Nanobody design against a Clostridium DUF2922 domain-containing protein

The nanobody covers a target strand, a neighbouring loop and part of a helix. CDR3 pairs with the strand backbone to backbone, while CDR1 and CDR2 meet the loop. All structures and binding effects here are computed predictions rather than laboratory measurements.

Target sequence: MEYTLAMNFLTESGLKTTLSVSGVKTSLTKDEVNALMDIVISKNIFETNSGDLVKKAGAQLTQRQVTKFDVA

Starting nanobody: QVQLVESGGGSVQAGGSLRLSCAASGKTSSLVIMGWFRQAPGKEREGVAALSTRRGGTYYADSVKGRFTVSLDNAKNTVYLQMNSLKPEDTALYYCAALELLGSDDDYIALHLYWGQGTQVTVSA

The two are predicted to dock like this:
Amino acid sequence: MEYTLAMNFLTESGLKTTLSVSGVKTSLTKDEVNALMDIVISKNIFETNSGDLVKKAGAQLTQRQVTKFDVA
Amino acid sequence: QVQLVESGGGSVQAGGSLRLSCAASGKTSSLVIMGWFRQAPGKEREGVAALSTRRGGTYYADSVKGRFTVSLDNAKNTVYLQMNSLKPEDTALYYCAALELLGSDDDYIALHLYWGQGTQVTVSA
Repeated sequence: MEYTLAMNFLTESGLKTTLSVSGVKTSLTKDEVNALMDIVISKNIFETNSGDLVKKAGAQLTQRQVTKFDVA
Repeated sequence: QVQLVESGGGSVQAGGSLRLSCAASGKTSSLVIMGWFRQAPGKEREGVAALSTRRGGTYYADSVKGRFTVSLDNAKNTVYLQMNSLKPEDTALYYCAALELLGSDDDYIALHLYWGQGTQVTVSA
């Protein structure tokens, strides 16, 4: 199982920015996602052209399952 | 690709200290965040400490502020967690984690998450 976590934030100017994290190998709980988003905001880690990320605006976890067929 | 290898776990009495290490190998130049999570038996995984590799900022969970210090040795691509004044409630499996910046745009930042295998810390009363 492979997951992608998309975290949506608002910038200081009110525009939306998405942080997309690939390589997530296990499901994440709501509390884990909240903690990650809090870290992103509290430490001002990413700066955008529209200012710092200042508010959480949603998140989604997408599960991807791959079935491979040996066709030859 | 990036591999993370933790070390430094073990058993210690309450009030003692341990230093965890997480060595990153592979294509490490694009790592932007490194940090530590922990999971105690029967509890959800929680963030402990993190460090921005480019901006130098640090984050600490309230439960560890003043006792734990995260630091980075850029020459060795190694992040450390110095754990002082340990308490039995600090007993957990500690995981190193790292975020690689894959690319960014005005409204979109692509990242990739790497995890270590975890190292056990046990604090006895």

Residues are numbered sequentially along each chain, without an antibody scheme. Every mutation is in the binder, and each variant is made from the running best, initially the starting nanobody.

1. R55M/L111N. In CDR2, Arg55 lies against target Asn44 and Ile45 and hydrogen-bonds to the Asn44 backbone. In CDR3, Leu111 pairs with the strand and nestles against target Leu19, Val21 and Phe46. The predicted affinity trails far behind that of the running best. No reliable pose emerges. Methionine cannot donate arginine's hydrogen bond and asparagine is polar for a hydrophobic patch, so either could be responsible.

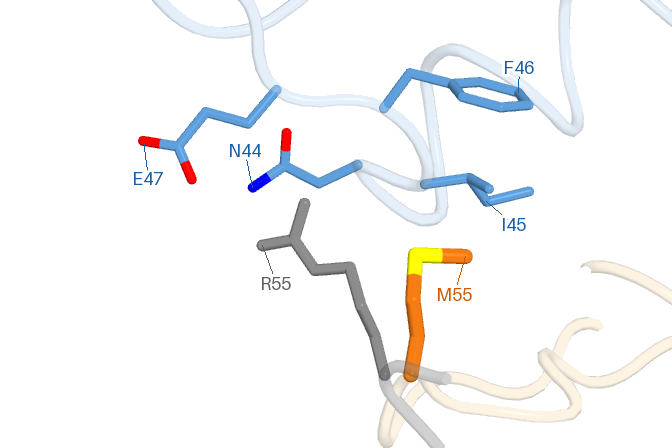
R55M laid onto the earlier pose near target Asn44, Ile45, Phe46 and Glu47, with the old side chain gray, the new one orange and target residues blue. Throughout, dashed lines are the polar contacts of just the one model drawn; the text goes by what most predictions agree on, which may be fewer bonds.

2. A110G/L111P. Ala110 in CDR3 grazes target Ser20, and Leu111 hydrogen-bonds through its backbone to Ser20 and Ser22. The modelled hold on the target is far looser. The binder has no dependable placement. Proline lacks a backbone NH and glycine adds flexibility, both of which could upset strand pairing.

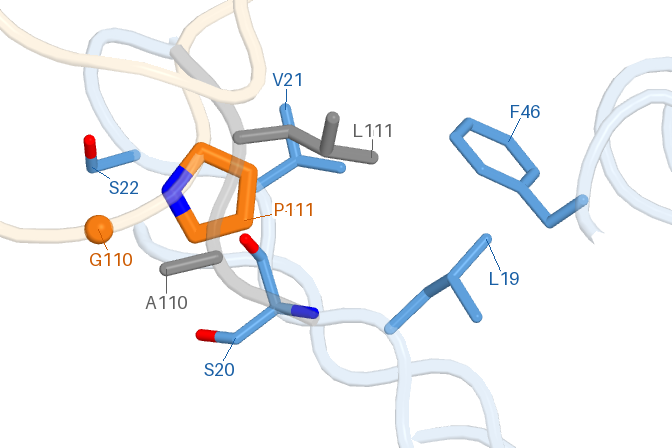
A110G/L111P laid onto the earlier pose beside target Leu19 to Ser22 and Phe46.

3. I33A/Y59N. Ile33 in CDR1 rests on target Ile45, and Tyr59 in CDR2 on the helix residue Ile39. Against the running best, the prediction is about equivalent, and the variant is not kept. Ala33 loses steady contact, Asn59 only brushes Ile39 and Lys43, and binder Trp115 gains a hydrogen bond to the target's Gly23 backbone. Either the lost packing matters little or the new bond offsets it.

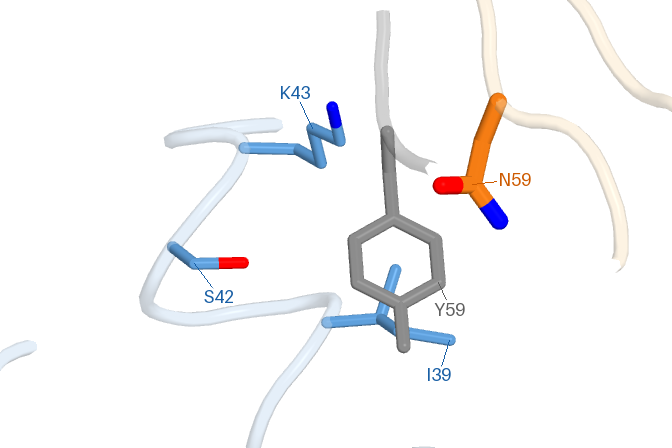
Y59N with target Ile39, Ser42 and Lys43.

4. T58K. Thr58 in CDR2 hydrogen-bonds through its backbone to target Lys43. The computed effect on binding is roughly neutral, so threonine stays. Lys58 makes only glancing contact with Lys43, which suggests that the bond contributes little.

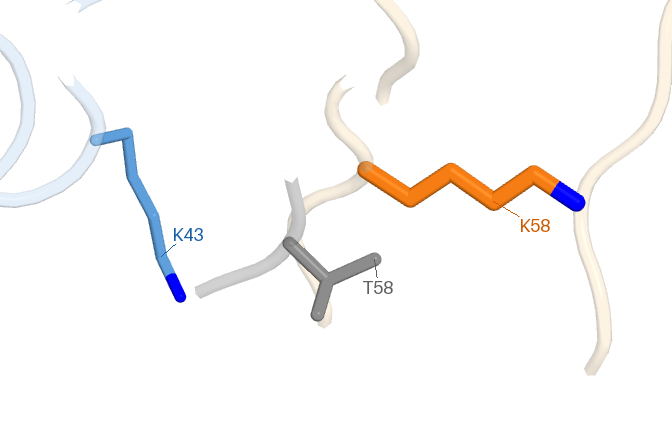
T58K beside target Lys43.

5. S52R/R55N/L99S. Ser52 in CDR2 skims target Ile45, Arg55 engages Asn44 and Ile45, and Leu99 in CDR3 skims Val21. The prediction places this variant far below the running best. Its pose is too uncertain to read. Crowding by Arg52, the shorter reach of Asn55 and the loss of hydrophobic bulk at 99 are all possible causes.

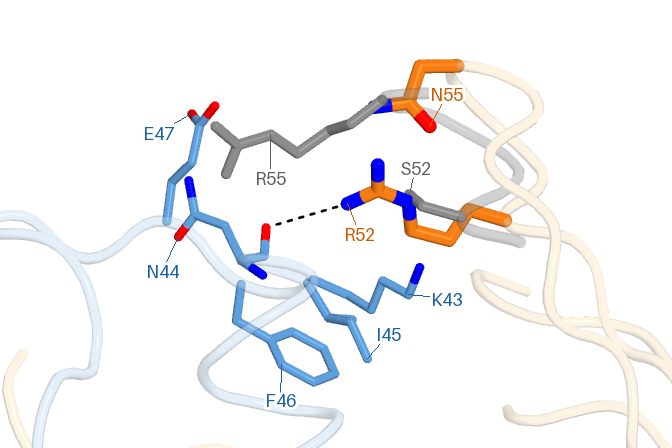
S52R and R55N with the target loop from Lys43 to Glu47.

6. G57R/E100R/D105Y. Gly57 in CDR2 and Glu100 and Asp105 in CDR3 have no steady contact with the target. The predicted affinity about equals that of the running best, which stands. Arg57 reaches target Asn44 and hydrogen-bonds to its backbone, while Arg100 and Tyr105 stay clear. A new contact at the exposed rim may only repay the cost of displacing water.

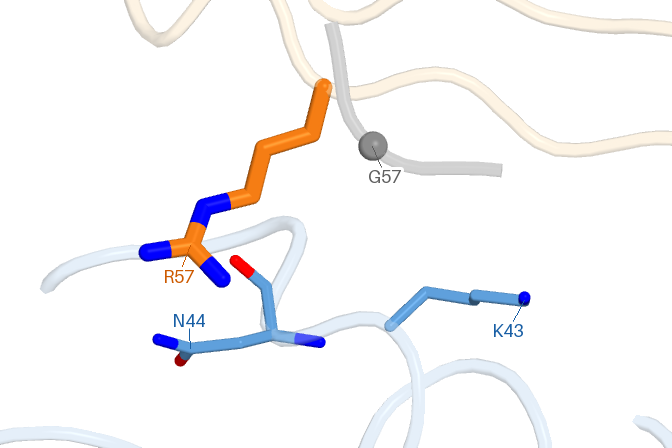
G57R near target Lys43 and Asn44.

7. V32Y/D105S/I109L. Val32 in CDR1 grazes target Phe46, and Asp105 makes no lasting contact. Ile109 in CDR3 pairs with target Thr18 and Ser20 and leans on Thr17 and Leu19. The modelled hold is tighter, and this becomes the running best. Tyr32 and Leu109 both sit against Phe46, with Leu109 giving up Thr17 but keeping Leu19 and the pairing. Binder Glu44 and Trp115 gain hydrogen bonds to target Thr26 and the Gly23 backbone, respectively. Fuller burial of Phe46 is a plausible reason, though no single mutation can be credited.

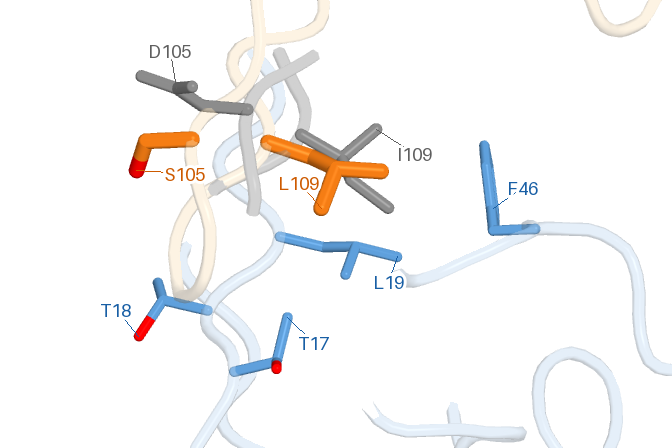
I109L and D105S with target Thr17, Thr18, Leu19 and Phe46.

8. A110G. Ala110 lies within the paired stretch of CDR3, in slight contact with target Ser20. The variant is predicted to bind worse than the running best and is dropped. Gly110 keeps that contact, but binder Glu44 loses its bond to Thr26. Glycine probably makes the strand more flexible and costlier to order.

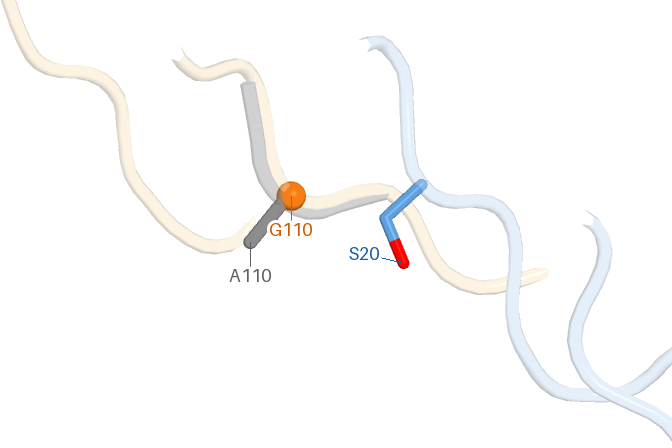
A110G beside target Ser20.

9. I33V. Ile33 rests against target Ile45. The computed effect is about neutral for binding, and isoleucine stays. The shorter valine only just reaches Ile45, suggesting, as the alanine variant does, that full packing here is dispensable.

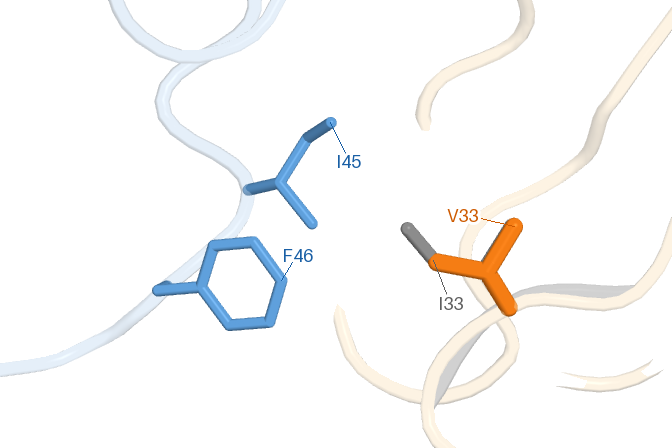
I33V with target Ile45 and Phe46.

10. Y108H/L109F/L111P. Tyr108 in CDR3 covers target Thr18 and Ser20 and hydrogen-bonds to Ser20. Leu109 and Leu111 pair with the strand, both touching Leu19 and Phe46. The prediction puts the variant far below the running best. No trustworthy pose is found. Proline at 111, shared with variant 2, is the likeliest cause, so little can be concluded about His108 or Phe109.

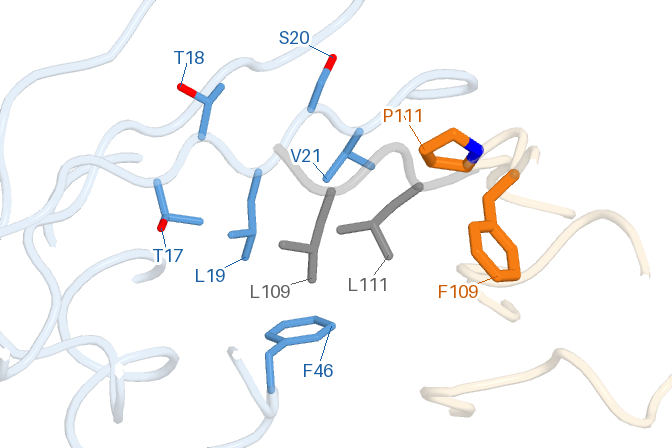
L109F and L111P laid onto the earlier pose, with target Thr17 to Val21 and Phe46.

11. Y59N/L99P/D106R. Tyr59 sits on target Ile39, and Leu99 brushes Val21 and Phe46. Asp106 in CDR3 lightly meets Thr17, Asn49 and Ser50. The expected affinity falls far short of the running best. Asn59 and Arg106 make only faint contacts, Pro99 has no steady one, and binder Glu44 loses Thr26, although Leu113 gains target Gly23. Since Y59N is tolerated in variant 3, suspicion falls on proline distorting the base of CDR3 or on the charge reversal at 106.

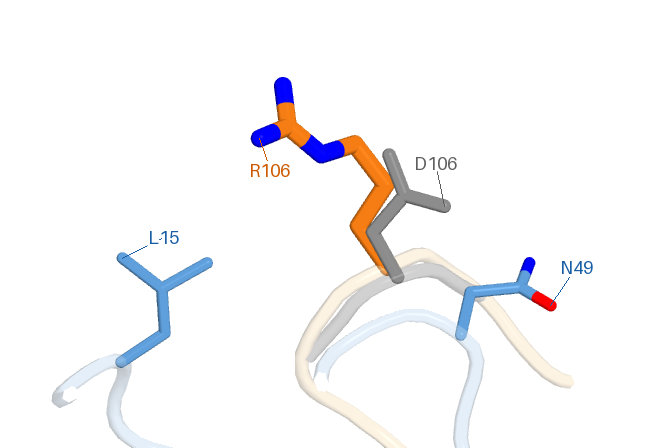
D106R near target Leu15 and Asn49.

12. L111I. Leu111 fits against target Leu19, Val21 and Phe46. With this mutation alone, the modelled hold is far looser. Ile111 keeps the backbone bonds but loses Val21. Binder Glu44 also leaves Thr26 and approaches the like-charged target Glu32, and new contacts from Tyr59 and Leu113 do not compensate. Isoleucine branches closer to the backbone than leucine, so the patch seems to select for shape as well as hydrophobicity.

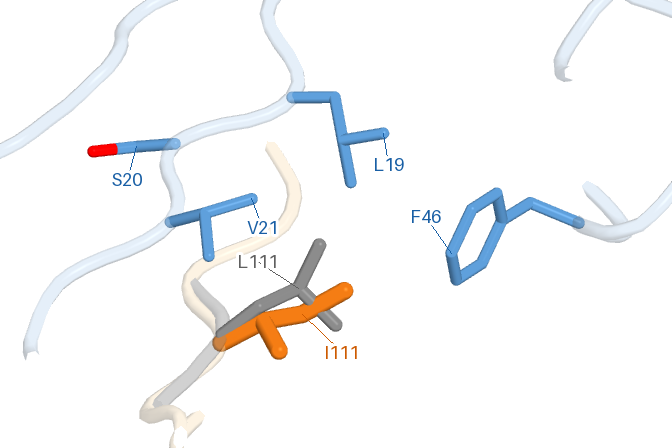
L111I with target Leu19, Ser20, Val21 and Phe46.

13. H112E. His112 in CDR3 lies against target Ser22 and hydrogen-bonds to it. Computed binding is worse than for the running best, and histidine stays. Glu112 loses the bond and only skims Ser22, while binder Glu44 again trades Thr26 for a position near Glu32. The ring probably supplies both cover and a polar partner that the flexible carboxylate does not reproduce.

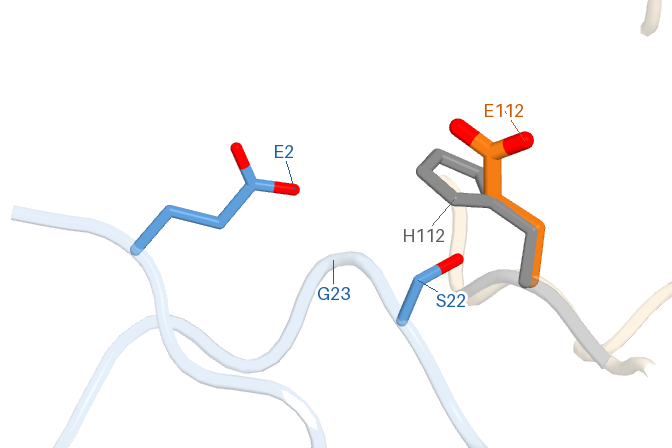
H112E with target Glu2, Ser22 and Gly23.

14. R55W. In the running best, Arg55 hydrogen-bonds to target Asn44 and the backbones of Asn44 and Phe46, and lies along Asn44, Ile45 and Glu47. The mutation is predicted to be unfavorable for binding and is not kept. Trp55 retains packing with Ile45 and Glu47 but none of the hydrogen bonds. Binder Glu44 and Trp115 lose their bonds too, while Ile33 and Tyr59 gain some packing. This loop appears to prefer a long, positive hydrogen-bond donor to aromatic bulk.

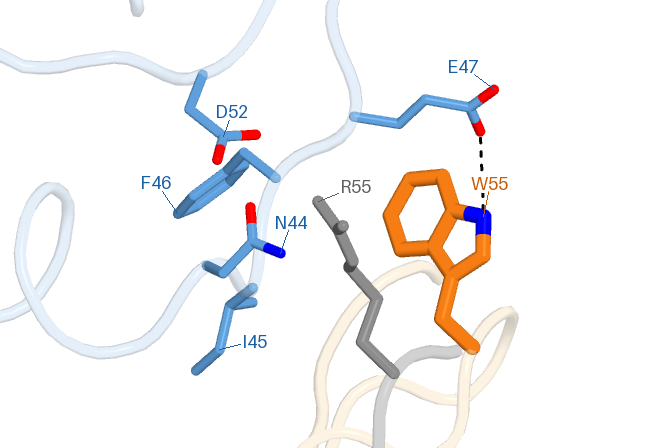
R55W with target Asn44 to Glu47 and Asp52.

15. I33S. Ile33 contacts target Ile45. The prediction ranks this variant below the running best, which is retained. Ser33 has no steady contact, binder Arg55 comes away from Ile45, and binder Glu44 loses Thr26. With valine tolerated, and alanine too in an earlier double mutant, the cost more likely comes from polarity than from size.

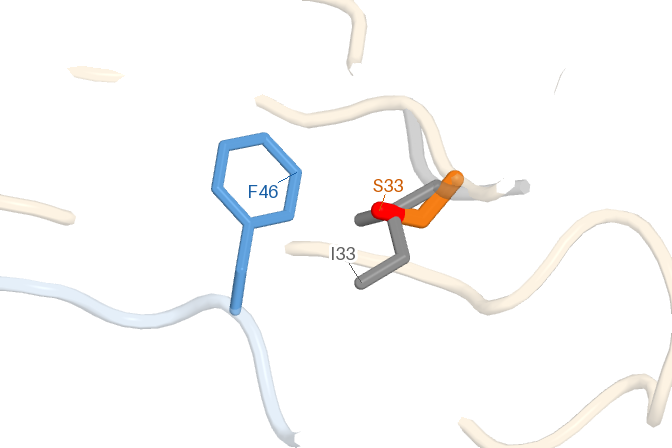
I33S near target Phe46, with the old binder laid onto the new pose.

16. Y108L. Tyr108 lies over target Thr18 and Ser20, hydrogen-bonding to Ser20. The predicted affinity exceeds that of the running best, and the mutation is carried forward. Leu108 keeps only the packing against Thr18. The contacts do not explain the gain, but the bond to Ser20 seems expendable.

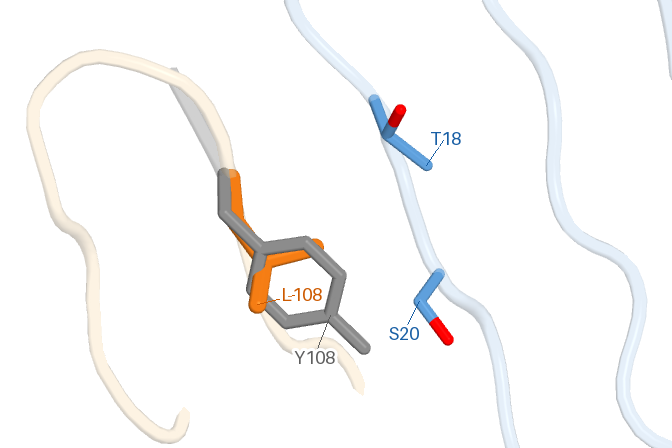
Y108L with target Thr18 and Ser20.

17. L111M/L113G. Leu111 occupies the patch of target Leu19, Val21 and Phe46, and Leu113 in CDR3 pairs its backbone with Ser22. The modelled hold is far looser, and the running best stands. Both positions keep their contacts. Elsewhere, binder Thr58 and Trp115 lose hydrogen bonds, while Ile33 gains target Phe46 and Arg45 gains Thr26 and a salt bridge to Glu32. These exchanges do not clearly explain the drop, and added flexibility from either mutation may contribute.

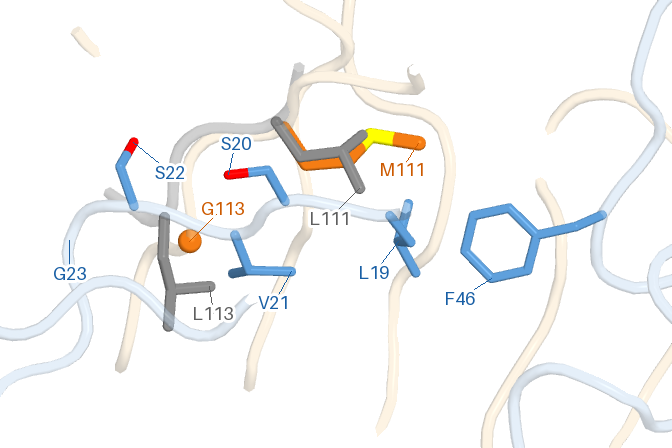
L111M/L113G with target Leu19 to Gly23 and Phe46.

18. Y32K/L109Y. Tyr32 rests on target Phe46, while Leu109 touches Leu19 and Phe46 and pairs with the strand. Predicted binding is better, making this the running best. Lys32 has no steady contact. Tyr109 keeps the pairing, spans Thr17, Leu19, Phe46 and Thr48, and hydrogen-bonds to the Asn49 backbone. The pose shifts, bringing framework Phe37 onto target Ala35, Leu36 and Ile39. Arg55 releases Ile45 and the Asn44 backbone, and Thr58 releases Lys43. The tyrosine's reach and the new helix contact probably help, although neither mutation is tested alone.

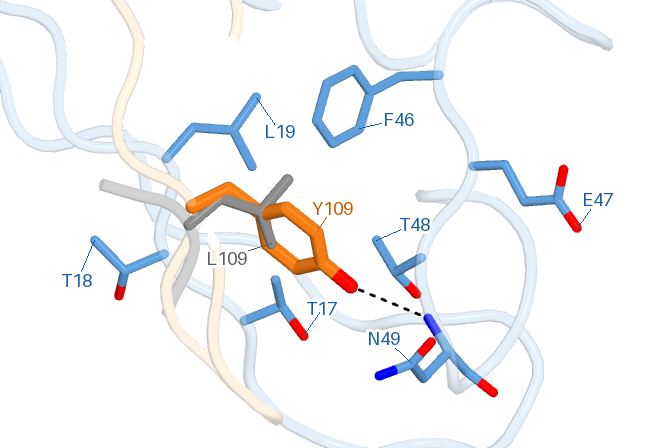
L109Y with target Thr17 to Leu19 and Phe46 to Asn49.

Variant 18 is the best overall and carries V32K/D105S/Y108L/I109Y relative to the start. It is predicted to bind far better than the starting nanobody, with a confidently modelled interface.

Final nanobody: QVQLVESGGGSVQAGGSLRLSCAASGKTSSLKIMGWFRQAPGKEREGVAALSTRRGGTYYADSVKGRFTVSLDNAKNTVYLQMNSLKPEDTALYYCAALELLGSSDDLYALHLYWGQGTQVTVSA

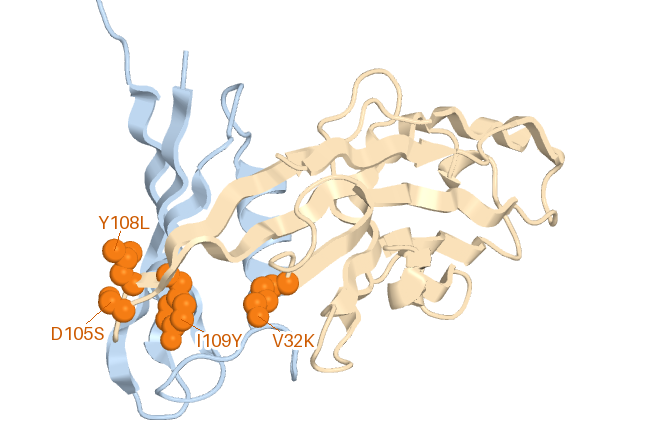
The final complex, with the target pale blue, the binder pale orange and side chains that differ from the start as orange spheres.

The predictions favor a binder whose CDR3, from 107 to 113, pairs with target Thr18, Ser20 and Ser22 and covers the hydrophobic patch of Leu19, Val21 and Phe46. Leucine is preferred at 111, where every variant with a replacement fares far worse, though only isoleucine is tested alone. Leucine at 108, alanine at 110 and histidine at 112 each beat the alternative compared singly. Tyrosine at 109, introduced alongside Lys32, bridges the strand and the loop.

Against that loop, the predictions favor a nonpolar residue at 33 and arginine at 55, which in the final model forms salt bridges with target Glu47 and Asp52. The framework covers the helix in this model, with Phe37 against its hydrophobic face and Arg45 paired with target Glu32. Binder Glu44 remains close to the like-charged target Asp31, and no variant tests changing it. The computed results argue against proline or glycine in the paired strand, isoleucine at 111, glutamate at 112, serine at 33 and trading the hydrogen bonds of Arg55 for bulk.